Q: A phenylalanine sits beside two glutamates on a helix of the target, a bacterial HigA-family antidote protein. What suits a nanobody facing this partly oily, partly acidic site?

Target: MSNMIPLEHPGAILLEEFIEPLGLTPYKVAKEIGIQQTALGEILKGKRGISIYVGLKLAKFFGMSEEYFVKLQMQYDLDKAKKSKNSSIGKIIPFRPKGRKPSEVEELQEA

Starting nanobody: EVQLVESGGGLVQPGGSLTLSCAASGSTSGINIMAWYRQAPGKKRELVAGIMVNGRDGYMDSVKGRFTISRDNAKNSVYLQMNSLRAEDTAVYYCAAIVIIDSSRSRYWGQGTLVTVSS

A: Variants offer clues, though their binding effects are estimated from modeled structures and have not been tested experimentally. Numbering runs sequentially along each chain, not by an antibody scheme, and every mutation is in the nanobody.

Q: The first trial changes methionine 52 to serine in CDR2 and serine 104 to leucine in CDR3. What happens?

A: Met52 rests against target Phe18, Leu22, Phe62 and Met64, while Ser104 grazes target Glu8. Predicted binding is improved, making this the current lead. Ser52 only brushes target Leu22 and Leu104 has no steady partner, but nanobody Ile33 gains target Pro21. The interface may resettle, though neither mutation can be credited alone.

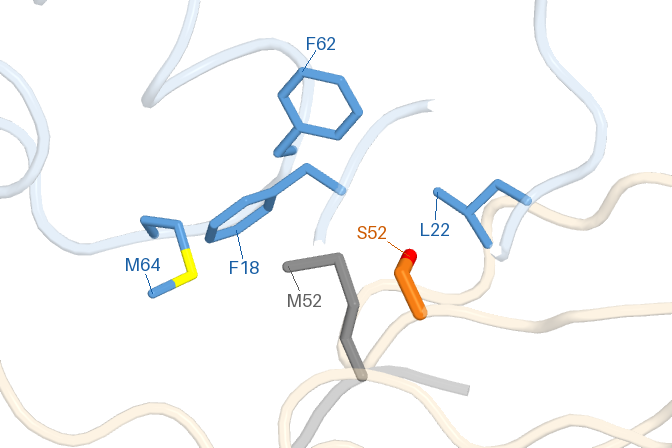
Methionine 52 to serine, old side chain gray and new orange, with target Phe18, Leu22, Phe62 and Met64 in blue. In every panel, a dashed line is a polar contact in that particular model; the text counts only contacts that most of the models share.

Q: What about serine 103 to leucine in CDR3?

A: Ser103 skims target Ile13 and Leu72. The variant is predicted to bind more tightly and becomes the current lead. Leu103 nestles against target Tyr68, Lys71, Leu72 and Gln75, probably burying helix surface that serine is too small to cover.

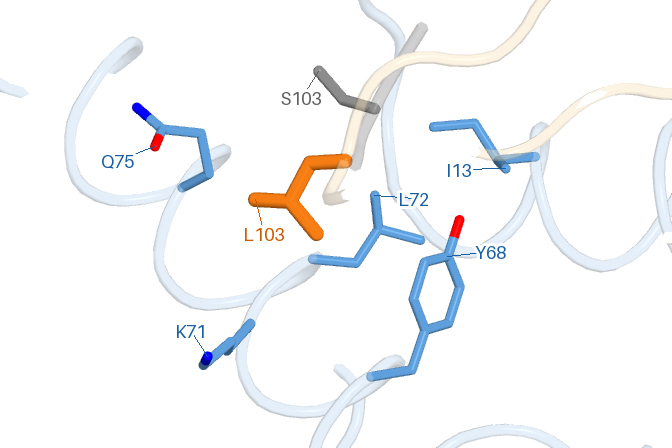
Serine 103 to leucine, with target Ile13, Tyr68, Lys71, Leu72 and Gln75.

Q: And arginine 56 to tryptophan with glycine 58 to phenylalanine, in CDR2?

A: Arg56 lies against target Phe61 and hydrogen-bonds to its backbone; Gly58 grazes target Leu22. The pair ranks far lower. No reliable binding arrangement emerges, perhaps because of the added bulk or a lost hydrogen bond.

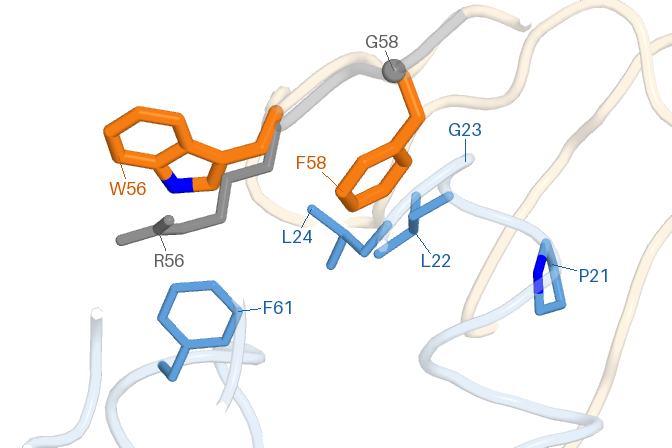
Arginine 56 to tryptophan and glycine 58 to phenylalanine, overlaid near target Leu22 and Phe61.

Q: How does aspartate 57 to alanine fare with leucine 104 to phenylalanine?

A: Asp57 in CDR2 brushes target Leu22, and Leu104 holds no lasting contact. Predicted binding is greatly reduced. Phe104 reaches target Ile5, while Ala57 lacks a steady partner. These contacts do not explain the drop.

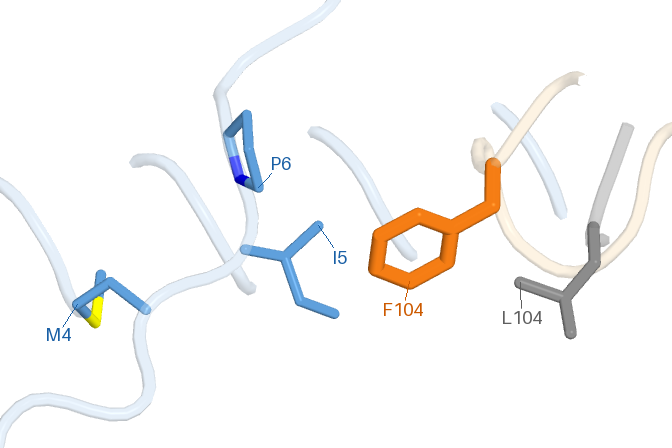
Leucine 104 to phenylalanine, with target Met4, Ile5 and Pro6.

Q: What does aspartate 102 to alanine do?

A: Asp102 in CDR3 only skims target Tyr68. The mutation is predicted to weaken binding sharply. Ala102 grazes target Ile13 and Leu72, and nanobody Ile100 and Leu103 both lose target Tyr68, despite gains elsewhere. The aspartate may help shape the loop.

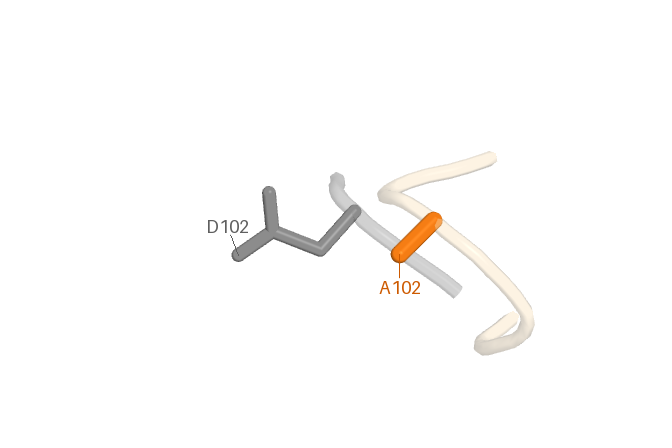
Aspartate 102 to alanine, with the old nanobody laid onto the new pose.

Q: Suppose a trial combines asparagine 32 to glutamine, asparagine 54 to aspartate and arginine 105 to threonine, one per CDR?

A: Asn32 lightly touches target Phe18 and Met64, Asn54 brushes target Phe62 and Gly63, and Arg105 leans on target Ile13 and Glu17. This ranks higher and is carried forward as the current lead. Gln32 settles against target Met64, Asp54 has no steady contact, and Thr105 keeps target Glu17. Nanobody Ile33 trades target Pro21 for Phe18. Glutamine's longer reach may help, but its share is not isolated.

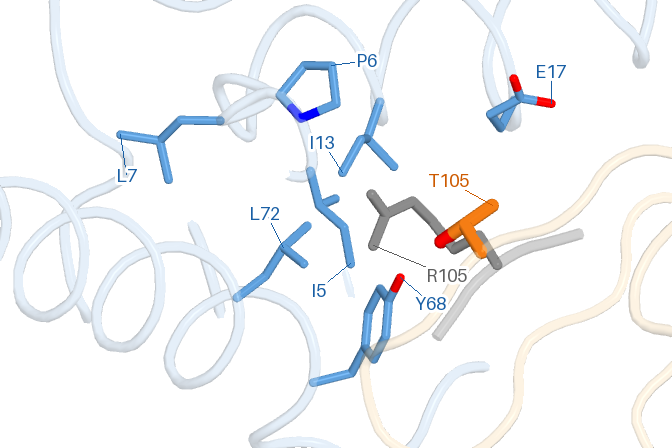
Arginine 105 to threonine, with target Ile13, Glu17, Tyr68 and Leu72.

Q: What follows from reverting leucine 103 to serine?

A: Leu103 covers target Tyr68, Lys71, Leu72 and Gln75. The reversion is predicted to bind far more weakly. Its placement becomes uncertain, suggesting that leucine is a hydrophobic anchor.

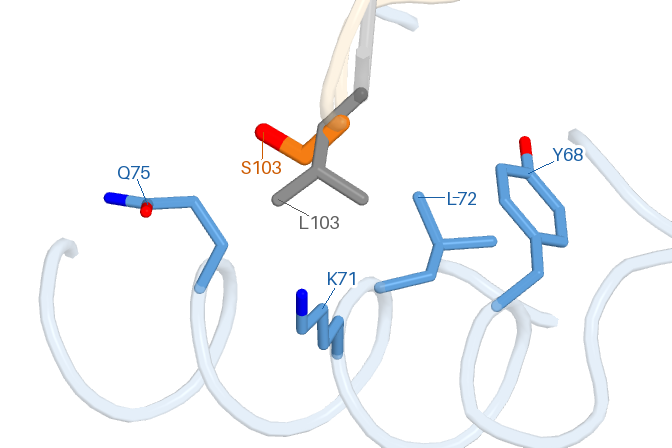
Leucine 103 to serine, with target Tyr68, Lys71, Leu72 and Gln75.

Q: And isoleucine 51 to threonine plus arginine 56 to aspartate, in CDR2?

A: Ile51 grazes target Leu22, and Arg56 bonds to the target's Phe61 backbone. Predicted binding is much reduced, with no dependable pose. Aspartate cannot donate arginine's hydrogen bond, although Thr51 could also disturb the fold.

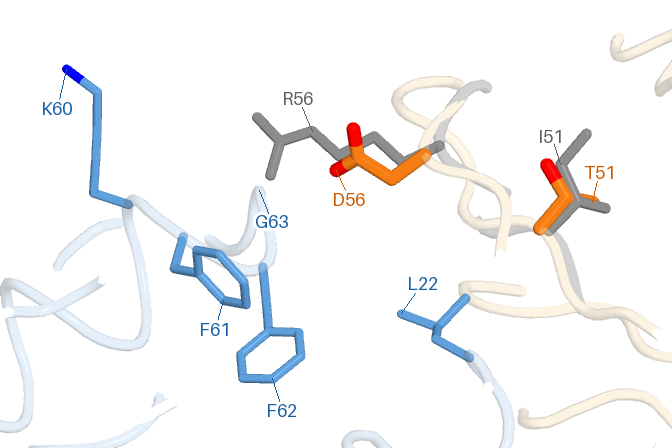
Arginine 56 to aspartate and isoleucine 51 to threonine, with target Leu22 and Phe61.

Q: What of arginine 107 to tyrosine in CDR3?

A: Arg107 forms a salt bridge with target Glu17 and a hydrogen bond to the target's Glu16 backbone. Tyrosine ranks far lower. The complex is poorly defined, plausibly because a neutral ring cannot replace the charge pairing.

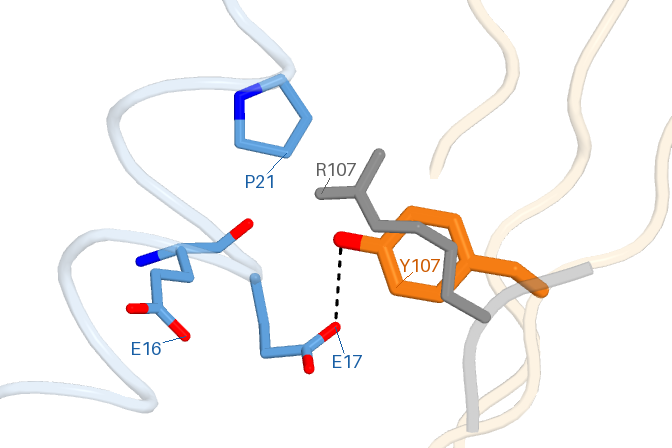
Arginine 107 to tyrosine, with target Glu16, Glu17 and Pro21.

Q: How about glutamine 32 to phenylalanine, aspartate 57 to alanine and leucine 103 to serine?

A: Gln32 meets target Met64, Asp57 has no steady partner, and Leu103 sits on the target's Tyr68 helix. Together, the mutations are predicted to weaken binding greatly. Phe32 contacts target Phe18, Phe62 and Met64, and Ala57 brushes target Leu22, but Ser103 merely skims the helix. The aromatic contacts apparently cannot offset losing leucine.

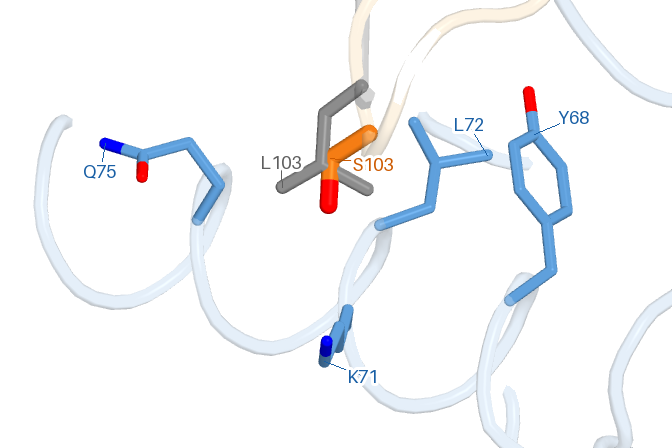
Leucine 103 to serine, beside target Tyr68, Lys71, Leu72 and Gln75.

Q: Consider isoleucine 33 to valine, glycine 50 to proline and aspartate 54 to threonine. What results?

A: Ile33 in CDR1 presses on target Phe18 and Leu22, Gly50 in CDR2 grazes target Pro21 and Leu22, and Asp54 lacks stable contacts. The trio ranks much lower and cannot be placed reliably. Valine may fall short, or proline may distort the backbone.

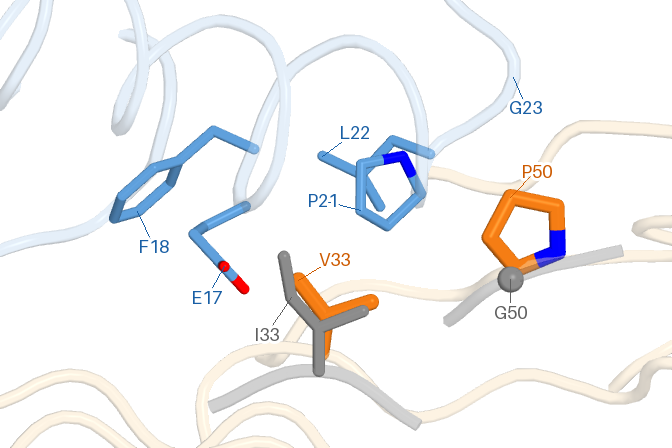
Isoleucine 33 to valine and glycine 50 to proline, with target Phe18, Pro21 and Leu22.

Q: And serine 106 to proline?

A: Ser106 makes no consistent target contact. Predicted binding is sharply reduced, and the pose is uncertain. Lost contacts cannot explain this; proline may bend CDR3 unfavorably.

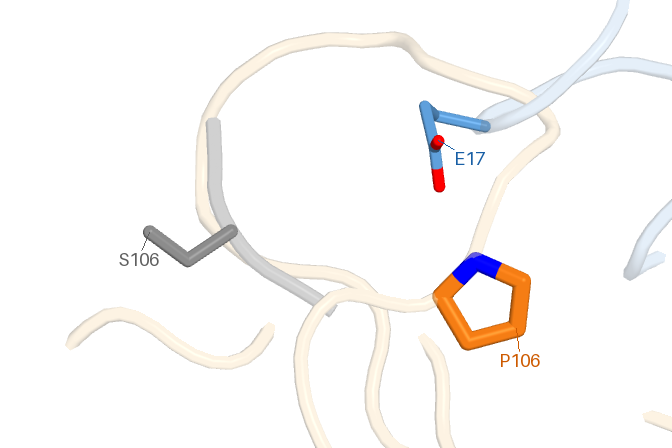
Serine 106 to proline, overlaid on the earlier pose near target Glu17.

Q: What comes of glycine 50 to threonine, isoleucine 51 to arginine and isoleucine 100 to aspartate?

A: Gly50 and Ile51 brush target Leu22, while Ile100 in CDR3 fits against target Phe18, Met64 and Tyr68. This variant is predicted to bind much more weakly, without a trustworthy arrangement. Burying charge in that oily patch is probably costly, though the CDR2 mutations may contribute.

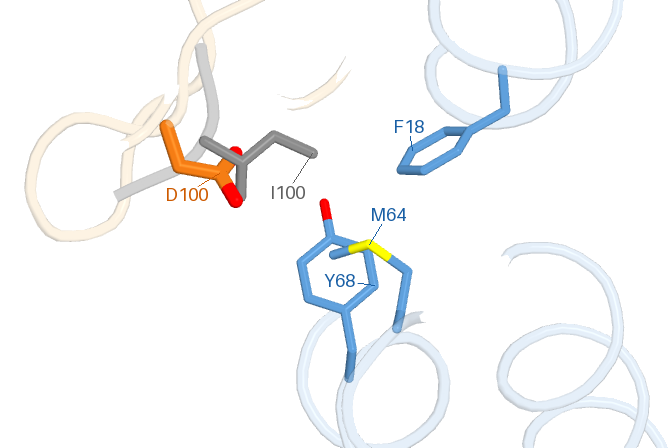
Isoleucine 100 to aspartate, overlaid near target Phe18, Met64 and Tyr68.

Q: What about glutamine 32 to phenylalanine, leucine 103 to serine and threonine 105 to arginine?

A: The old residues touch the target's Met64, Tyr68 helix and Glu17, respectively. The combination ranks far lower. Its contacts are unclear, but losing Leu103, damaging by itself, could suffice.

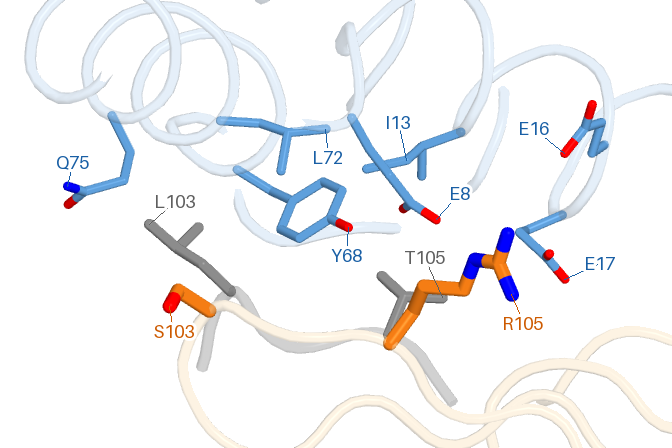
Threonine 105 to arginine and leucine 103 to serine, overlaid near target Glu17, Tyr68 and Leu72.

Q: And glycine 50 to leucine with leucine 103 to aspartate?

A: Gly50 skims target Pro21 and Leu22, and Leu103 covers the target's Tyr68 helix. Predicted binding is heavily reduced, leaving no convincing pose. Aspartate likely suits that surface poorly, and Leu50 may add crowding.

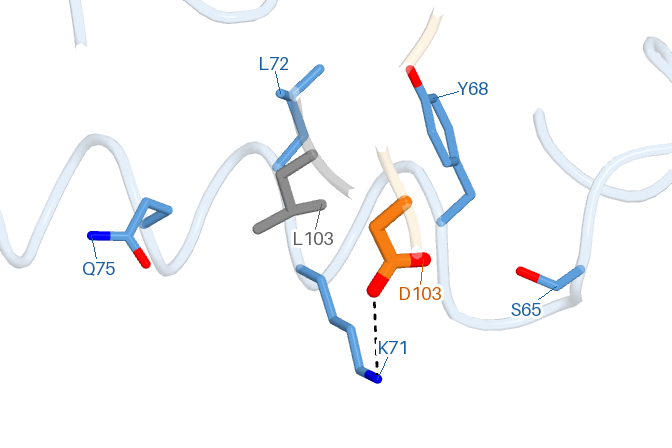
Leucine 103 to aspartate, with target Tyr68, Lys71, Leu72 and Gln75.

Q: How do serine 52 to tyrosine and threonine 105 to valine fare?

A: Ser52 grazes target Leu22; Thr105 rests on target Glu17. They rank far below the current lead as a mutated pair, with the geometry unresolved. Tyrosine may be too bulky, or the threonine hydroxyl may matter beside glutamate.

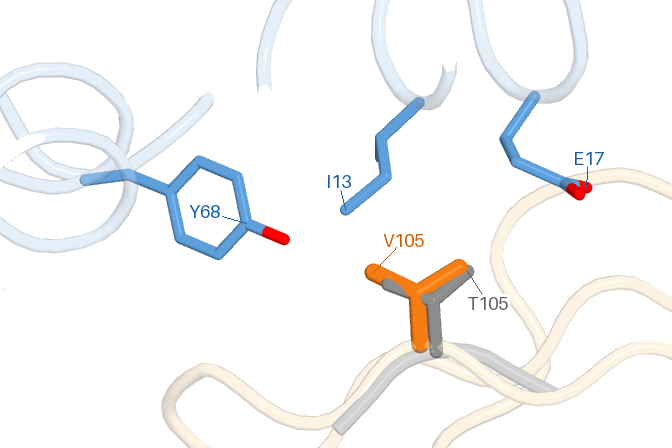
Threonine 105 to valine, with target Ile13, Glu17 and Tyr68.

Q: What of isoleucine 33 to leucine and alanine 35 to valine, in CDR1?

A: Ile33 lies against target Phe18 and Leu22, and Ala35 brushes target Pro21. These mutations are predicted to weaken binding substantially. No clear pose forms, suggesting that shape matters here as well as hydrophobicity.

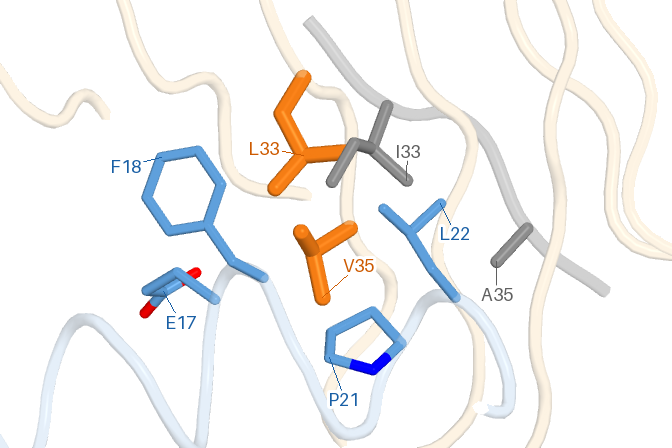
Isoleucine 33 to leucine and alanine 35 to valine, with target Phe18, Pro21 and Leu22.

Q: And arginine 56 to histidine, tyrosine 59 to histidine and isoleucine 100 to tryptophan?

A: Arg56 bonds to the target's Phe61 backbone, Tyr59 in CDR2 grazes target Gly23, and Ile100 contacts target Phe18, Met64 and Tyr68. The variant ranks much lower, and its placement is doubtful. Tryptophan may overfill the patch, or His56 may miss the backbone.

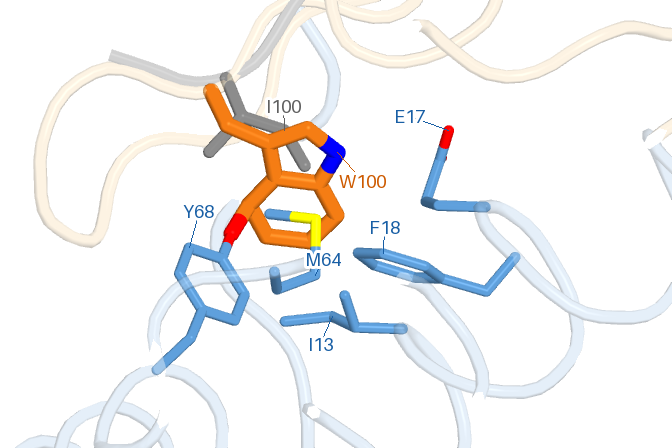
Isoleucine 100 to tryptophan, with target Phe18, Met64 and Tyr68.

Q: Which design ranks highest overall?

A: The one carrying Gln32, Ser52, Asp54, Leu103, Leu104 and Thr105. It ranks far above the start, with moderate confidence in its predicted interface.

Sequence: EVQLVESGGGLVQPGGSLTLSCAASGSTSGIQIMAWYRQAPGKKRELVAGISVDGRDGYMDSVKGRFTISRDNAKNSVYLQMNSLRAEDTAVYYCAAIVIIDLLTSRYWGQGTLVTVSS

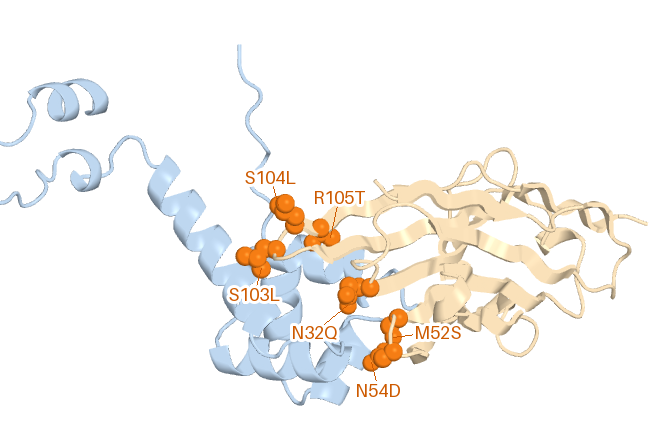
The final complex, target pale blue and nanobody pale orange, with side chains differing from the start as orange spheres.

Q: What does this target want from a binder?

A: The predictions most directly favor Leu103 against the target's Tyr68 helix, positively charged Arg107 at target Glu17, and a CDR3 that keeps Asp102 and avoids proline at 106. Less certainly, since those mutations come in groups, they favor Ile33 and Ile100 around target Phe18, Gln32 at target Met64, Thr105 beside target Glu17, and Arg56 donating a hydrogen bond to the target's Phe61 backbone. They also favor keeping nanobody positions 35, 50 and 52 small and avoiding negative charge at 100 and 103.